# Side-chain replacements in a minibinder against HypC

The target is the hydrogenase assembly protein HypC from Candidatus Komeilibacteria.

Target sequence: MCFTIPRKIVSVHGTVAVLEDGTEADIEGIPGCRPDDYLFVTSGIAIERIDKDDGDASRRLIKKTYVEISNRN

Starting binder, the first template: SSLSAIQLFTILYELLQQAKASGDEELFQRLKKIFERAQANFIKERLEKFIKKTKSPKSRKKYEDLLNEVEAILANQ

The two are predicted to dock like this:
């Protein structure tokens, strides 16, 4: 099983979302997916939707945490 | 909440990548196991809901196949 982090939705076509890395996810189980939201995806299946504001905030945390770890080393 | 879990997974993923890049194989394997178990539990809960709600036999099979994989991971931890 591949580990994953949330990826941004670029477009939605029926039950399929295209993500920022060019991959597709089955969104049948998750209503309300829109471009700029984020999806937690496993094996091509969308498991959870994160709205744009929360996803953007999470991305800012990742970037900040990485810089802090790098500076300490 | 689900947002807190996703944020934690994101941080663990970054730490896992840094352990990999540094060549610390023991730390990488320990973090990998922690990450796999946490994600597997989260995914299992969502798949169980999807299976109950779906009316599509094709989707149900996809969800069930993934659930079996996830349960095997949890059983081996």
């Amino acid at each position: 099983m591949c580990f994953t982090i949330p990826r941004k939705i670029v477009s939605v076509h029926g039950t399929v979302a295209v993500l920022e890395d060019g991959t597709e996810a089955d969104i049948e189980g998750i209503p309300g997916c829109r471009p700029d939201d984020y999806l937690f995806v496993t094996s091509g299946i969308a498991i959870e939707r994160i709205d744009k504001d929360d996803g953007d905030a999470s991305r800012r945390l990742i970037k900040k945490t990485y810089v802090e770890i790098s500076n300490r080393n | 909440s689900s947002l807190s879990a996703i944020q934690l997974f994101t941080i663990l993923y970054e730490l896992l990548q840094q352990a990999k890049a540094s060549g610390d194989e023991e730390l990488f394997q320990r973090l990998k196991k922690i990450f796999e178990r946490a994600q597997a539990n989260f995914i299992k809960e969502r798949l169980e809901k999807f299976i109950k709600k779906t009316k599509s036999p094709k989707s149900r099979k996809k969800y069930e196949d993934l659930l079996n994989e996830v349960e095997a991971i949890l059983a081996n931890q």

All structures and effects described here are model predictions, and none has been checked by experiment.

## E36S + R46S

In binder helix 2, E36 lies against target F3, while R46 rests on target I47 and forms a salt bridge with E48. With serine at both positions, predicted affinity falls. S36 still reaches F3, and S46 hydrogen-bonds to the I47 backbone, but the salt bridge is gone. The binder also shifts, loosening the hold of its I6 and T10, which may contribute to the decline.

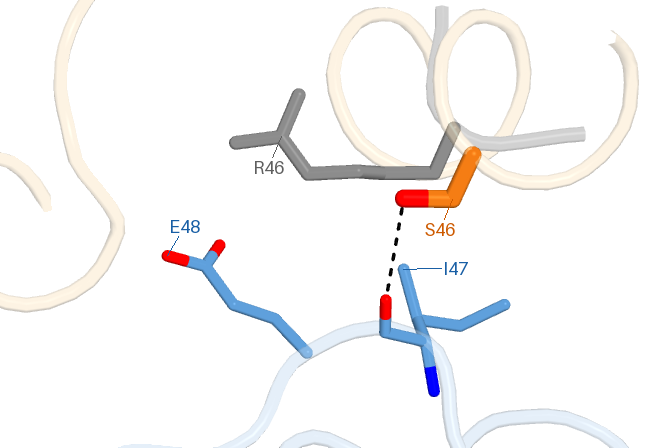
R46S beside target I47 and E48, with the old side chain gray, the new one orange and target residues blue. These views use one predicted model apiece and draw its polar contacts as dashes; the description keeps to bonds found in a majority of the models.

## I43M + F50Y

Binder I43 sits among target M1, F40, T42 and I47, and F50, further along helix 2, covers G29, I30 and I47. The calculation strongly disfavors this mutant. M43 loses I47, and Y50 loses G29 while hydrogen-bonding to the I47 backbone. A flexible chain or an added hydroxyl may fit this largely nonpolar surface poorly, though their effects cannot be separated.

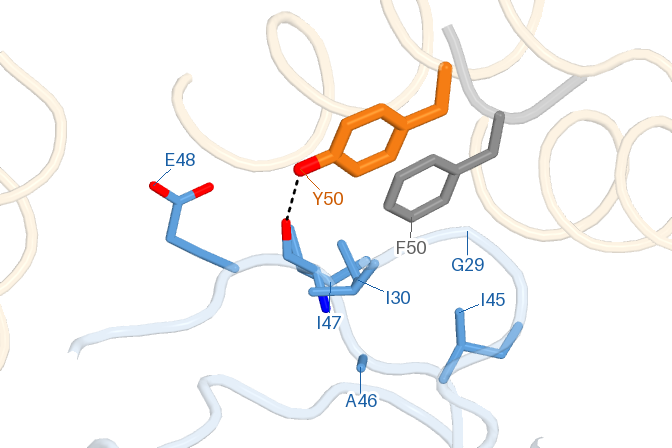
F50Y with target G29, I30 and I45 to E48.

## Y13W + L15W

In helix 1, Y13 contacts target F3 and I5, whereas L15 only grazes I69. Two tryptophans leave predicted affinity about level. W13 retains I5 alone and W15 finds no lasting partner, so the extra bulk apparently buries little.

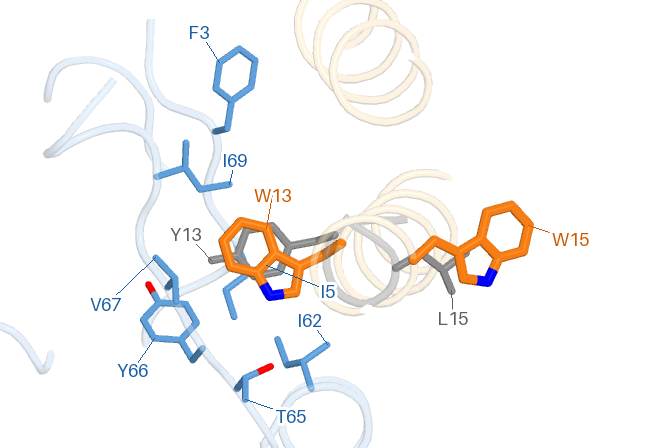
Y13W + L15W near target F3, I5, I62, Y66 and I69, with the old binder superimposed on the new pose.

## Q18W + F35Y

Binder Q18 leans on target Y66, and F35 on target F3. The model rates this mutant about as likely to bind as the template. W18 has no stable contact, while Y35 keeps F3 and adds a hydrogen bond to the T4 backbone. The loss and gain may cancel, or both may be minor.

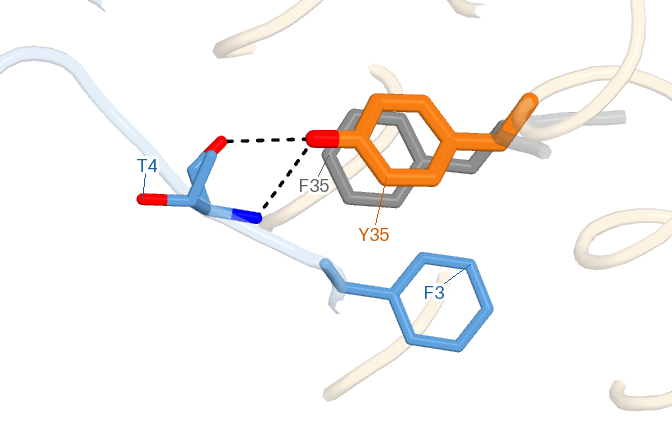
F35Y beside target F3 and T4.

## Y13H + I43K

These replacements remove the tyrosine against target F3 and I5 and the isoleucine against M1, F40, T42 and I47. Predicted affinity falls steeply. H13 trades F3 for I62. K43 hydrogen-bonds to T42 but gives up M1 and F40, and binder L66 loses T42. Placing a charge among nonpolar groups is probably costly, although the histidine may share responsibility.

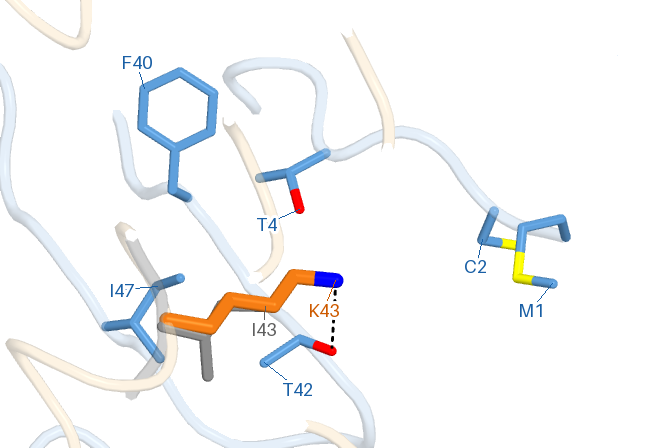
I43K among target M1, F40, T42 and I47.

## K32S + S59A

K32 in helix 2 touches target F3, and S59 in helix 3 hydrogen-bonds to target E28. The calculation is essentially indifferent to this pair. S32 still meets F3, A59 scarcely reaches E28, and binder Q39 loses its bond to the T4 backbone. These hydrogen bonds seem to add little, perhaps because water can replace them.

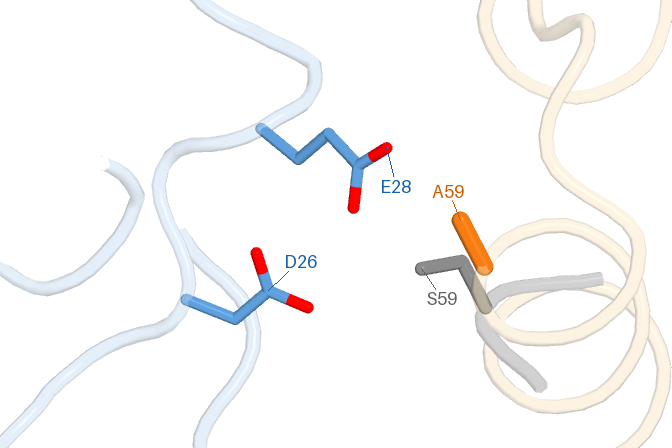
S59A near target D26 and E28.

## F35L + E36Y

The neighboring binder residues F35 and E36 both lie against target F3. Replacing them has no clear effect on predicted binding. L35 and Y36 each preserve the contact, suggesting that F3 accepts varied partners.

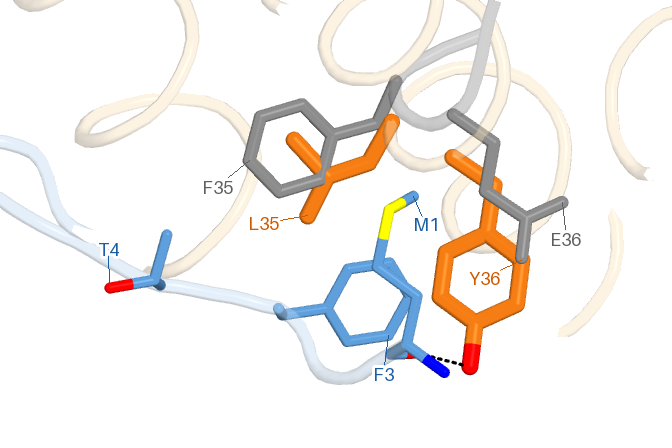
F35L + E36Y with target M1, F3 and T4.

## K32A + R46N

This mutant replaces the lysine on target F3 and the arginine that contacts I47 and pairs with E48. Predicted affinity holds steady. A32 and N46 keep F3 and I47, respectively, and binder Q39 moves its backbone hydrogen bond from T4 to C2. The salt bridge disappears, so it is apparently dispensable here.

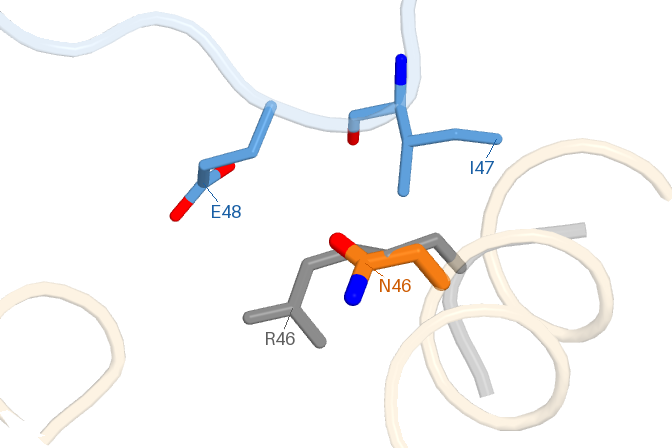
R46N beside target I47 and E48.

## R46M + F50L

Binder R46 engages target I47 and E48, and one helical turn away F50 spans G29, I30 and I47. The mutant is less likely to bind, by the model. Both new residues touch only I47, and binder F42 loses I47 and E48. Since the N46 mutant tolerates losing the salt bridge, the reduced coverage at position 50 is the likelier cause.

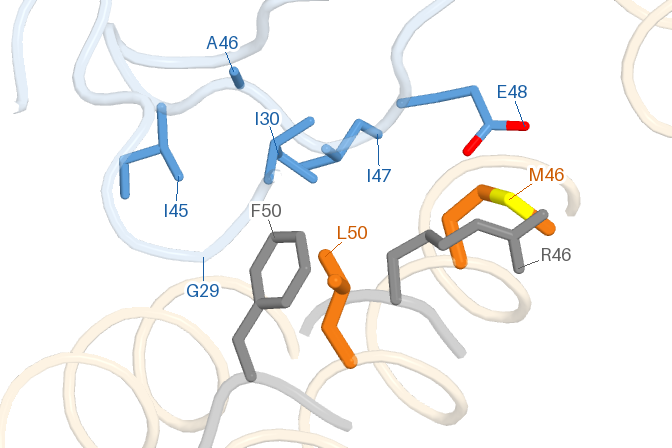
R46M + F50L with target G29, I30 and I45 to E48.

## L47A + L66V

Binder L47 meets target I47, while L66 in helix 3 rests on target T42 and I45. Shortening both is predicted to weaken binding. A47 no longer holds the target, V66 keeps only T42, and binder F42 and I43 both lose I47. New hydrogen bonds to target S43 and the A46 backbone apparently cannot repay the lost packing.

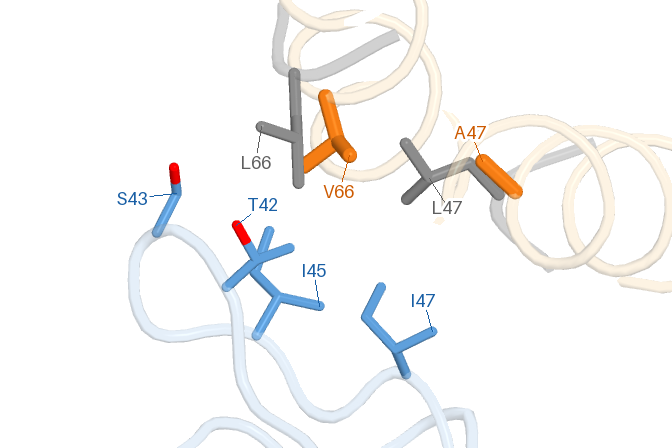
L47A + L66V with target T42, S43, I45 and I47.

## Q18Y + L66H

In the template, Q18 contacts target Y66, and L66 contacts target T42 and I45. The calculation neither favors nor disfavors the mutant. Y18 moves to I69. H66 keeps both of leucine's partners, adds S43 and hydrogen-bonds to T42. Compared with valine, it suggests that reaching I45 matters more than being strictly nonpolar.

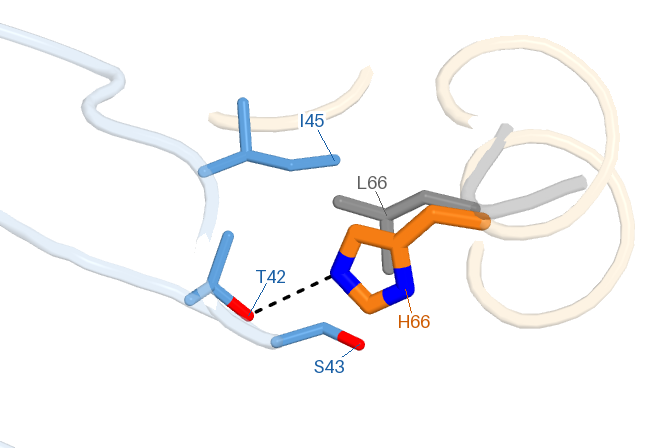
L66H with target T42, S43 and I45.

## E36L + I43L

Leucine replaces both E36, on target F3, and I43, among target M1, F40, T42 and I47. Predicted affinity drops sharply. L36 leaves F3 and only brushes M1, L43 loses F40, and binder Q39 loses its bond to T4. Leucine and isoleucine differ only in branching, so position 43 may demand a precise shape, though E36L could also contribute.

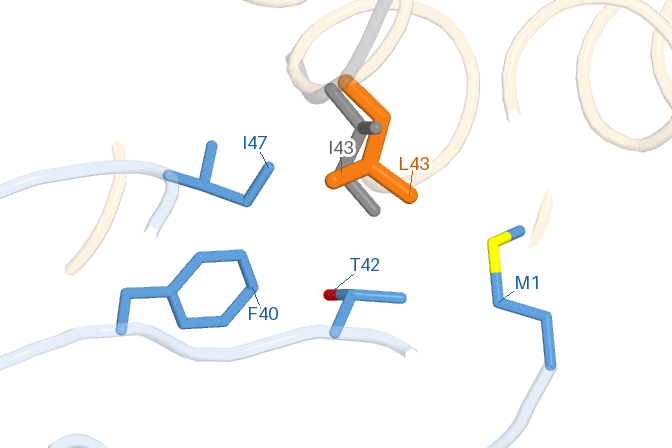
I43L among target M1, F40, T42 and I47.

## E14V + F35L

E14 in helix 1 lies against I62 on a target helix, and F35 against target F3. Predicted affinity rises, and this mutant becomes the template. V14 contacts L61, I62 and T65, while L35 keeps F3. Nearby, binder T10 gains a hydrogen bond to S58 and Y13 reaches I62. Valine probably suits this hydrophobic patch better than a carboxylate does. F35L brought no gain alongside E36Y, which points toward E14V without isolating it.

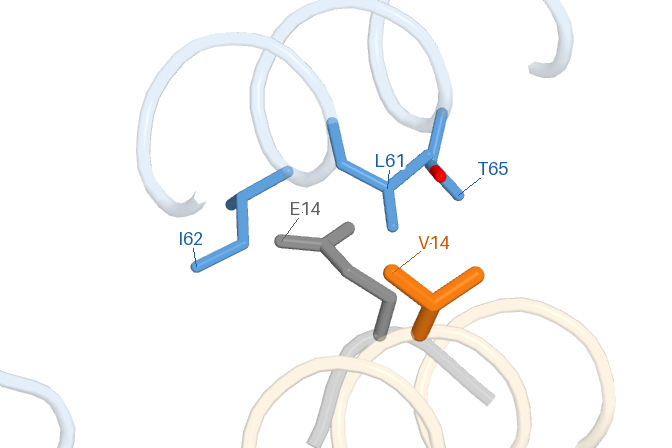
E14V with target L61, I62 and T65, with the old binder superimposed on the new pose.

## V14I + I43Y

In the new template, V14 touches target L61, I62 and T65, and I43 touches F40, T42 and I47. The calculation disfavors enlarging both. I14 exchanges L61 and T65 for Y66, and binder T10 and Y13 lose their recently gained contacts. Y43 keeps its partners and adds M1, so contacts alone reveal no fault there. Either larger residue may disturb the seating of helix 1.

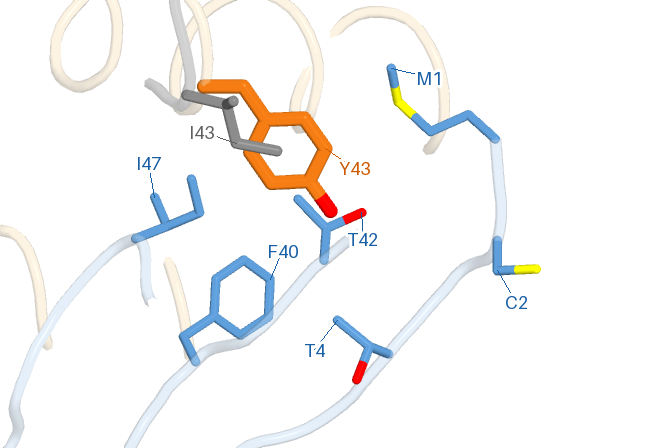
I43Y among target M1, F40, T42 and I47.

## Q17L + S59A

Binder Q17 lies at the very edge of contact with target Y66 and I69, and S59 hydrogen-bonds to target E28. The pair is predicted to strengthen binding and is carried into the template. L17 settles against T65 and Y66, while A59 gives up the hydrogen bond. Because S59A made little difference alongside K32S, the gain plausibly comes from leucine extending the nonpolar face of helix 1.

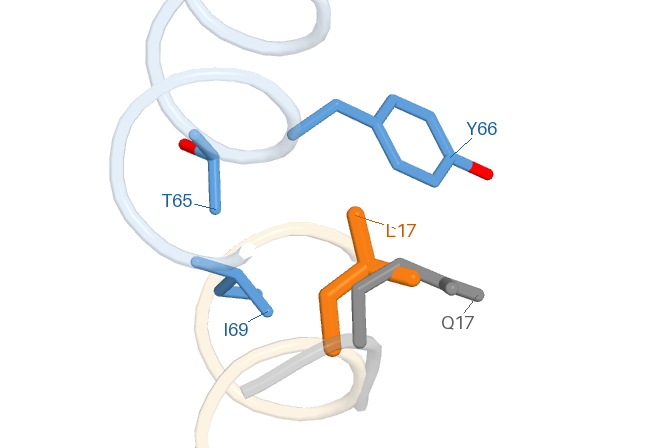
Q17L with target T65, Y66 and I69.

## K32S + R46K

K32 touches target F3, while R46 rests on target I47, bonds to its backbone and pairs with E48. By the model, the likelihood of binding hardly changes, and the template stays. S32 keeps F3, and K46 retains the packing and salt bridge without the backbone bond, which therefore seems to matter little.

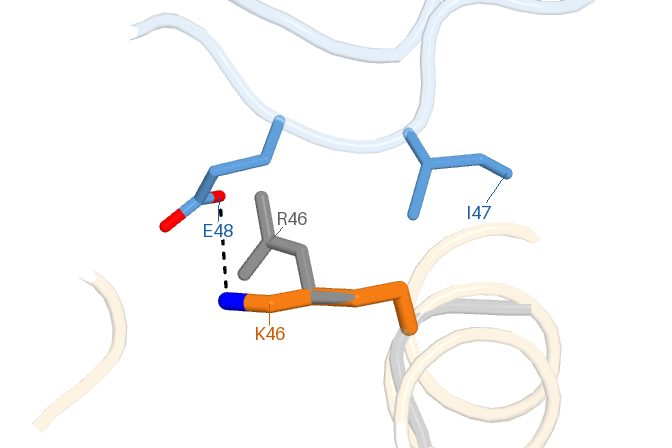
R46K beside target I47 and E48.

## What HypC wants from a binder

The best design carries E14V + Q17L + F35L + S59A. The calculation favors it strongly over the starting binder and models its interface with confidence.

Final binder: SSLSAIQLFTILYVLLLQAKASGDEELFQRLKKILERAQANFIKERLEKFIKKTKSPKARKKYEDLLNEVEAILANQ

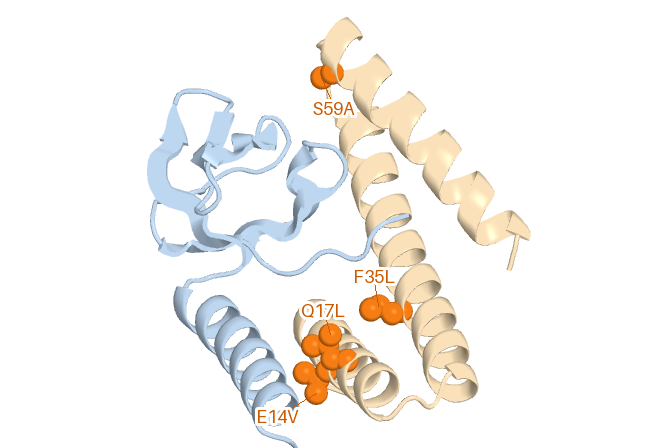
The final complex, with the target pale blue, the binder pale orange and the side chains that differ from the start as orange spheres.

The predictions favor a hydrophobic center on target F40, T42 and I47, supplied by binder F42, I43 and L47, with F50 extending to G29 and I30. Every mutant that replaces I43 or F50 is disfavored, although each also carries a second replacement. Position 66 appears to need enough length to reach target I45, which leucine and histidine both provide.

Along the target helix from L61 to Y66, the predictions favor modest aliphatic side chains, with valine at binder position 14 and leucine at 17. Large aromatics at 15 and 18 bring no evident benefit. Positions 32 and 35, around target F3, accept varied side chains, and neither the salt bridge to E48 nor the hydrogen bond to E28 seems essential.

The model argues against putting charge or a different shape at position 43, shortening the side chains that cover target I45 and I47, and trading close packing for an extra hydrogen bond.